The target was a Tyr recombinase domain-containing protein from Thermodesulfobacteriota, possibly a single domain of it: MQNPCDSPILKKIFRVARGNQWKIIEKDIVDEIIFKTDNPRDRLMLELMGRGGMRVGEVLNLRAKDVDNQKLFLKSPKSGRQSEVVFIPKKVADRLREYIRANGFKGDQRIFPMGYTGARGIVKRAGRRVGIDLKPHDLRRHAATYASRSGAPLEIVSKIILRHANLSTTQIYLGRISDEEAIRWVENIYG

The starting design was a 63-residue minibinder: MSENLTQEQREGWFITDEDIQDAIDLAEIIRTSGGIDASIARDELADLLDAIREARRRAAEAQ

Computed backbone of the complex, before any changes:
Amino acid sequence: MQNPCDSPILKKIFRVARGNQWKIIEKDIVDEIIFKTDNPRDRLMLELMGRGGMRVGEVLNLRAKDVDNQKLFLKSPKSGRQSEVVFIPKKVADRLREYIRANGFKGDQRIFPMGYTGARGIVKRAGRRVGIDLKPHDLRRHAATYASRSGAPLEIVSKIILRHANLSTTQIYLGRISDEEAIRWVENIYG
Amino acid sequence: MSENLTQEQREGWFITDEDIQDAIDLAEIIRTSGGIDASIARDELADLLDAIREARRRAAEAQ
Repeated sequence: MQNPCDSPILKKIFRVARGNQWKIIEKDIVDEIIFKTDNPRDRLMLELMGRGGMRVGEVLNLRAKDVDNQKLFLKSPKSGRQSEVVFIPKKVADRLREYIRANGFKGDQRIFPMGYTGARGIVKRAGRRVGIDLKPHDLRRHAATYASRSGAPLEIVSKIILRHANLSTTQIYLGRISDEEAIRWVENIYG
Repeated sequence: MSENLTQEQREGWFITDEDIQDAIDLAEIIRTSGGIDASIARDELADLLDAIREARRRAAEAQ
């Protein structure tokens, strides 16, 4: 019935590129934004969104006890899961651990203790350093599109970056992807 | 940003007109898109709505 060029996913990629208000932000620009961000807290927040695929709300709710090396345990009452897991590159994990230690955050303490407007301000100021109007969802979208462009199957992007909770048909396909493979993809794409 | 920011403004626990415009923009993306774009926009809109509710709670307590 439908040819492959009519798939909803392909149409979304082309439509985004052709001009809704979601600009594709290229890897070099995101890397420059992160590089130019000297404040360790701000830099980590940008990395968690742009290289970890984290939602801004997930970053803001992250507590010291949620960080275990390259695994971040997210409690998500909206998905109905006990916790979701986000994987981050080793270099980001190392910086995150040092940030937590240096600031003395422990246990249930939020490690980015600010509201949404604060986080949006950090992202907006970071974008201004390279002349763009940057929003938190642009960074998460970059993480997903860069993973796809790096050769990750769309099922991996859905499982690793977007972490869809209730996709039974997709789960059948993603059941072939082990945690070890997921870690390898994250490390290969962002490491 | 303004030199005369209150502690609450520095910490960003309030909601601005720009945040409301962001919510409107996200809703439009959800309406006109599918797949990954809509999923990302839905997630961020949910976070923003939670933040709006928290800001209203804090404002009510400050009265």

The target site was rich in positive charge, including Arg55, Lys78, Arg120, Lys124, Lys135, Arg140 and Arg141, with Trp22, Tyr116 and His137 offering rings to pack against. The binder met it with three helices, the second and third bearing many acidic residues. All structures and binding effects here were computed, not measured.

## Trial 1: Asp19Ala

Binder Asp19, in helix 2, packed against target Tyr116, hydrogen-bonded to Thr117 and formed a salt bridge with Arg120. Replacing it with alanine was predicted to favor binding. Ala19 kept only the Tyr116 contact, while binder Asp22 replaced Glu44 as that tyrosine's hydrogen-bond partner and let go of target Lys135. A small nonpolar group may have suited the ring better than a carboxylate. This variant became the template, the design on which further substitutions were made.

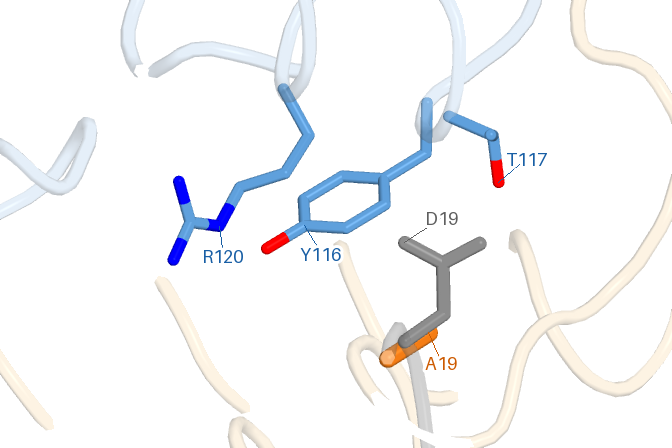
Asp19Ala, with the old side chain in gray, the new in orange, and target Tyr116, Thr117 and Arg120 in blue. Here and below, any dashes link polar atoms that lie close in one sampled model; some don't hold up in repeat predictions, and the text doesn't count them.

## Trial 2: Phe14Glu/Ser39Ala

The binder's loop residue Phe14 packed against target Thr117 and bonded to it through the backbone; Ser39, in helix 3, touched target His164. The variant's predicted affinity was lower than the template's. Glu14 kept the backbone bond but not the packing, and Ala39 only grazed the target. Either loss could have mattered.

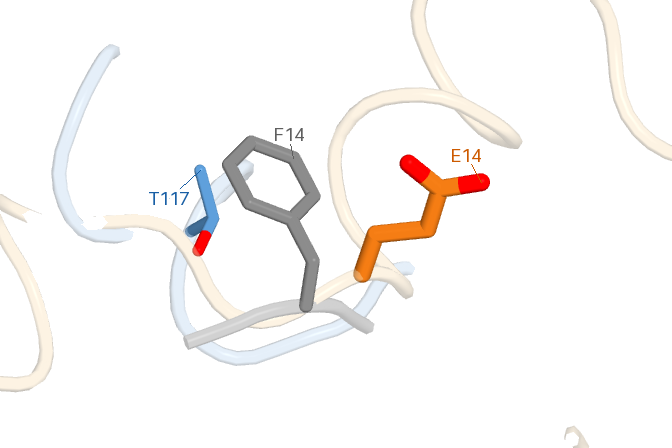
Phe14Glu beside target Thr117.

## Trial 3: Glu28Phe/Ile40Ser

Binder Glu28, in helix 2, had no stable target contact, whereas Ile40, in helix 3, lay against target His137, Arg141 and Leu162. The computed call was much worse, and no binding mode could be trusted. Serine probably left a hydrophobic pocket unfilled, though Phe28 may also have contributed.

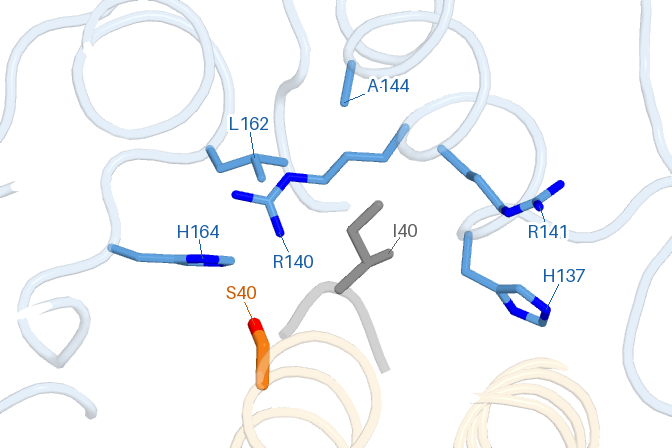
Ile40Ser overlaid on the template's pose, near target His137, Arg141 and Leu162.

## Trial 4: Trp13Thr/Arg31Trp

Binder Trp13, in helix 1, rested on target Arg110, Met114 and Gly115; Arg31, in helix 2, had no regular partner. The pair was predicted to disfavor binding strongly, leaving the binder's placement uncertain. Threonine could hardly cover the same surface as tryptophan, but its effect was not separated from Trp31's.

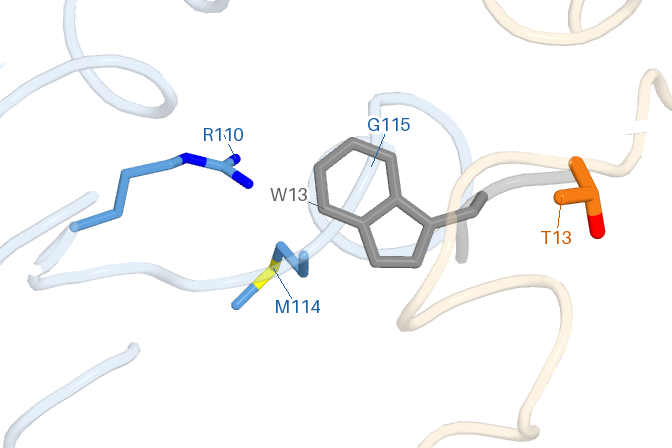
Trp13Thr with target Arg110, Met114 and Gly115.

## Trial 5: Ala19Tyr/Asp47His

Binder Ala19 touched target Tyr116. Asp47, in helix 3, paired with target Arg55 and hydrogen-bonded to the Gly57 backbone. Modelled affinity fell far below the template's, and no reliable complex emerged. Tyrosine may have crowded a tight space, and histidine lacked the charge to pair with arginine.

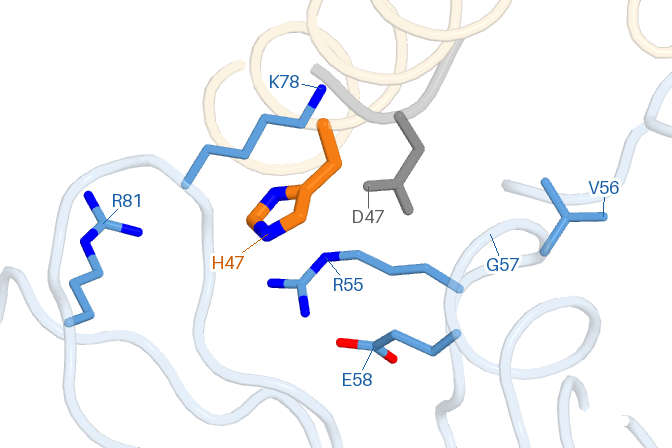
Asp47His near target Arg55, Val56 and Gly57.

## Trial 6: Glu44Asp

Binder Glu44, in helix 3, packed against target Pro136 and His137 and hydrogen-bonded to the His137 backbone. The prediction was worse. Asp44 still touched His137 and gained a salt bridge with target Arg140, but lost Pro136 and the backbone bond. Glutamate's extra methylene apparently gave a reach worth more than another charge pair.

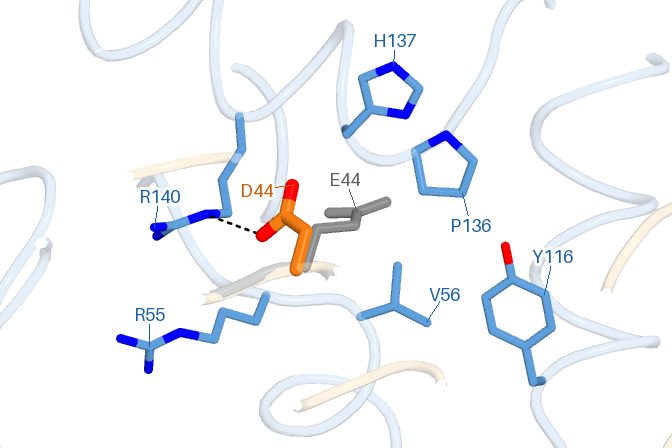
Glu44Asp among target Pro136, His137 and Arg140.

## Trial 7: Ala55Ser

Binder Ala55, in helix 3, made no lasting target contact. Serine had a roughly neutral influence on predicted binding. It found no partner either, which probably explained the tolerance. The template stayed unchanged.

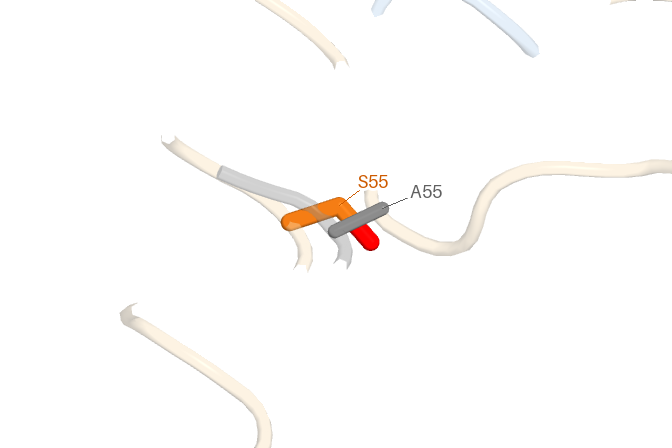
Ala55Ser, with no target residue near enough to draw.

## Trial 8: Trp13Phe

This substitution shrank the binder ring lying on target Arg110, Met114 and Gly115. Affinity was computed to be lower. Phe13 held no stable contact, the binder shifted, and its Glu11 lost a backbone bond to target Gly115. An aromatic ring alone was seemingly not enough to hold helix 1 in place.

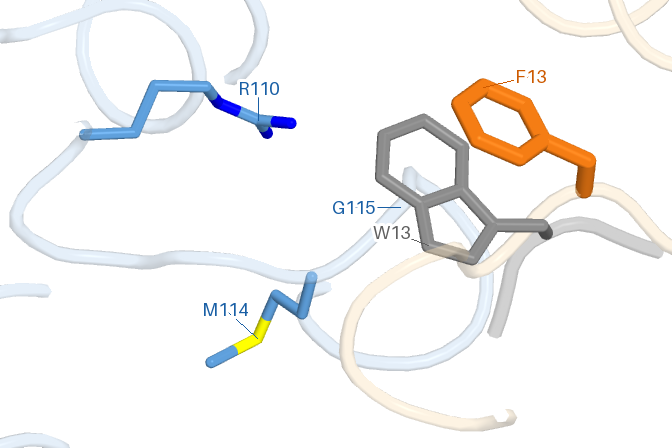
Trp13Phe by target Arg110, Met114 and Gly115.

## Trial 9: Glu28Arg

Binder Glu28 had no consistent target partner. Reversing its charge gave a worse prediction. Arg28 made no steady contact either, yet binder Glu11, Phe14 and Glu44 each lost one. Local contacts did not explain this, though added positive charge may have been unwelcome near so basic a site.

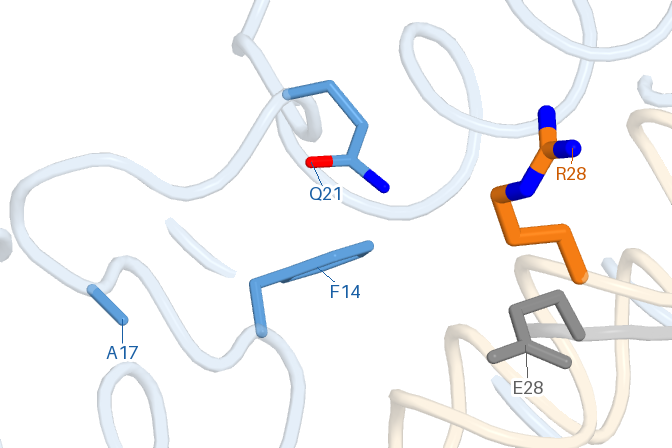
Glu28Arg with the target's Phe14, Ala17 and Gln21.

## Trial 10: Leu26Phe/Asp47Glu

Binder Leu26, in helix 2, lay against target His137, while Asp47 engaged target Arg55 and Gly57. Together the substitutions were predicted to weaken binding greatly, and the binder had no dependable placement. Both side chains grew, so either might have overfilled a close fit, even with the charge preserved.

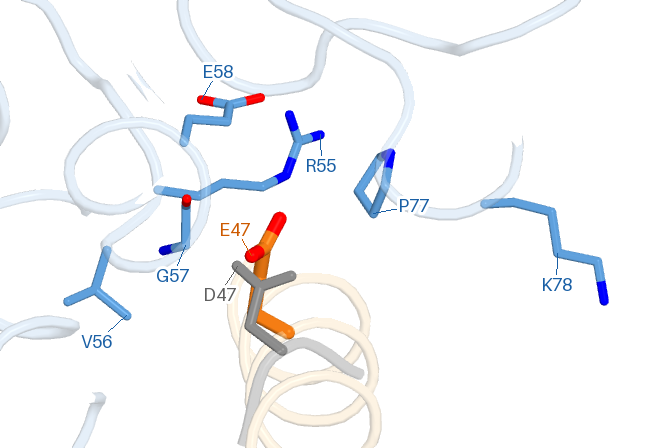
Asp47Glu near target Arg55, Gly57 and Lys78.

## Trial 11: Trp13Tyr/Glu44Asp

Binder Trp13 covered target Arg110, Met114 and Gly115, and Glu44 reached target Pro136 and His137. Expected affinity was lower than the template's. The binder shifted, Tyr13 found no stable contact, and Asp44 bonded to target His137 and Arg140 without reaching Pro136. Since Glu44Asp was unfavorable alone, tyrosine's share remained unclear.

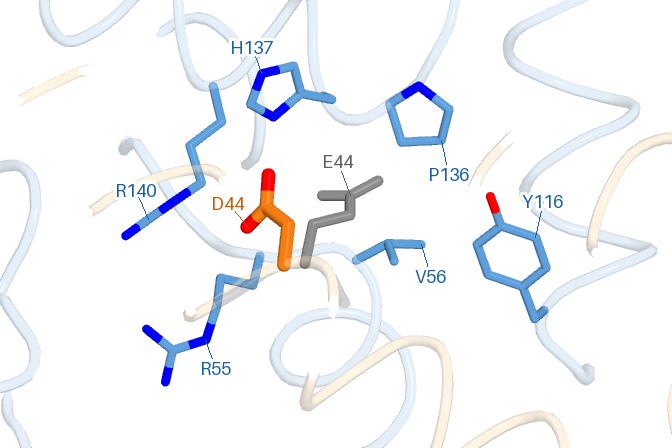
Glu44Asp, from this pair, with target Pro136, His137 and Arg140.

## Trial 12: Gly12Ser/Trp13Tyr

In helix 1, binder Gly12 shared a backbone hydrogen bond with target Thr117, next to Trp13's patch on Arg110, Met114 and Gly115. The computed call was better. Ser12 kept that bond and added one to the Gly115 backbone. Tyr13 packed against Met114 and Gly115 and hydrogen-bonded to Arg110, which also paired with binder Glu3, although binder Glu11 and Phe14 each lost a contact. Serine may have helped seat the tyrosine, which had found no hold in trial 11, but neither was tested alone. This became the template.

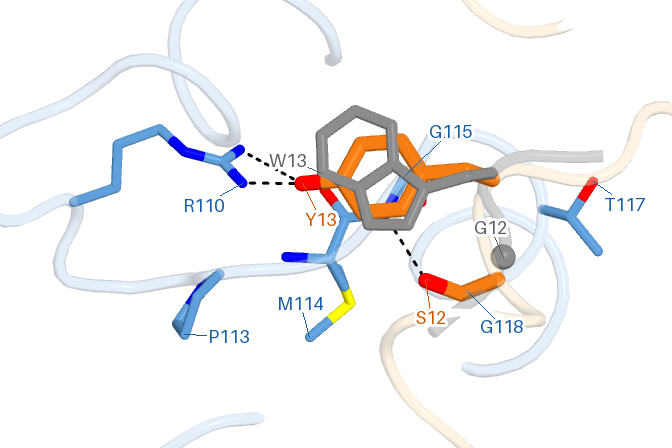
Gly12Ser/Trp13Tyr against target Arg110, Met114, Gly115 and Thr117.

## Trial 13: Tyr13Arg/Thr16Ser

Binder Tyr13 engaged target Arg110, Met114 and Gly115, while Thr16, in the following loop, only brushed target Thr117. The pair strongly disfavored binding in the model. Ser16 remained marginal, but Arg13 had no stable contact, the binder moved, and its Glu3 and Ser12 lost their bonds. Repulsion between Arg13 and target Arg110 was a plausible cause.

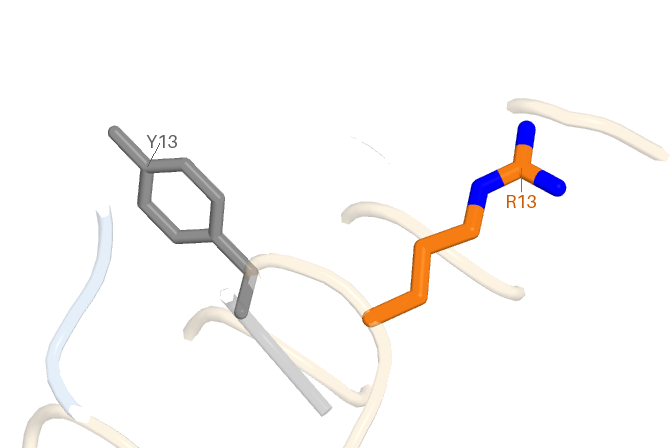
Tyr13Arg, with the template overlaid on the variant's pose and no target residue near enough to draw.

## Trial 14: Glu18Ile

Binder Glu18, in helix 2, formed salt bridges with target Arg120 and Lys124. With isoleucine, predicted affinity was far lower. The binder adopted a different pose, with Ile18 against target Arg141 and Leu162. The two charge pairs had probably helped fix its orientation.

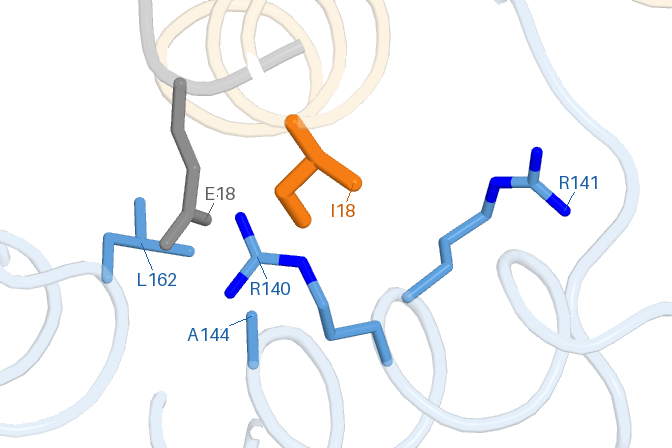
Glu18Ile near target Arg141 and Leu162, with the template overlaid on the variant's pose.

## Trial 15: Glu28Phe/Asp43Trp

Binder Glu28 lacked a steady partner, but Asp43, in helix 3, bridged target Arg55 and Arg140 and hydrogen-bonded to His164. The prediction was much worse, with no credible docked arrangement. A bulky neutral ring likely fitted poorly between two arginines, although Phe28 could not be ruled out.

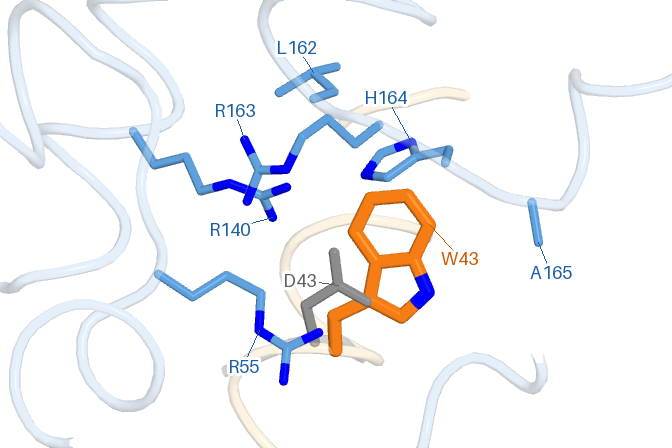
Asp43Trp overlaid on the template's pose, near target Arg55, Arg140 and His164.

## Trial 16: Ser39Val/Ala46Asp

In helix 3, binder Ser39 touched target His164, and Ala46 had no regular contact. These substitutions were predicted to favor binding. Val39 still packed against His164, and Asp46 formed a salt bridge with target Lys78. Binder Ile40 and Asp47 gained packing on target Trp22 and Val56, respectively. The new charge pair and valine's nonpolar surface may both have helped, and both were kept.

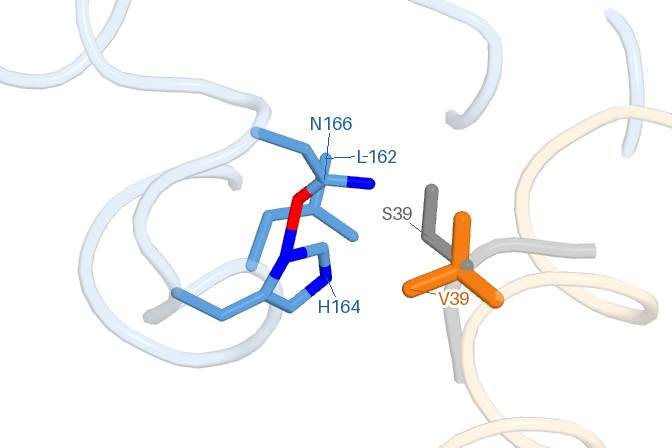
Ser39Val beside target Leu162, His164 and Asn166.

The best design carried Gly12Ser/Trp13Tyr/Asp19Ala/Ser39Val/Ala46Asp, and its confidently modelled interface was predicted to bind far better than the start: MSENLTQEQRESYFITDEAIQDAIDLAEIIRTSGGIDAVIARDELDDLLDAIREARRRAAEAQ

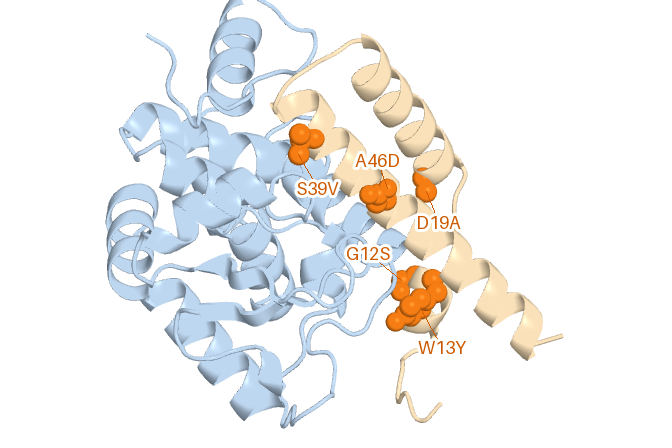
The final complex, with the target in pale blue, the binder in pale orange and the substituted side chains as orange spheres.

For this target, the predictions favored acidic side chains placed to meet its basic residues: binder Glu18 at Arg120 and Lys124, and binder Asp43, Asp46 and Asp47 around Arg55, Lys78 and Arg140. Fit mattered too, with glutamate preferred to aspartate at binder position 44 and alanine to aspartate at 19. Binder Leu26, Val39 and Ile40 supplied nonpolar packing around the target's histidines. In helix 1, tryptophan at 13, or better still tyrosine with Ser12, covered target Met114 and Gly115.

The predictions disfavored isoleucine at binder position 18, phenylalanine at 13 and arginine at 28. Enlarging 19, 26, 43 or 47, shrinking 40, or putting threonine or arginine at 13 also looked risky, though that evidence came only from paired substitutions.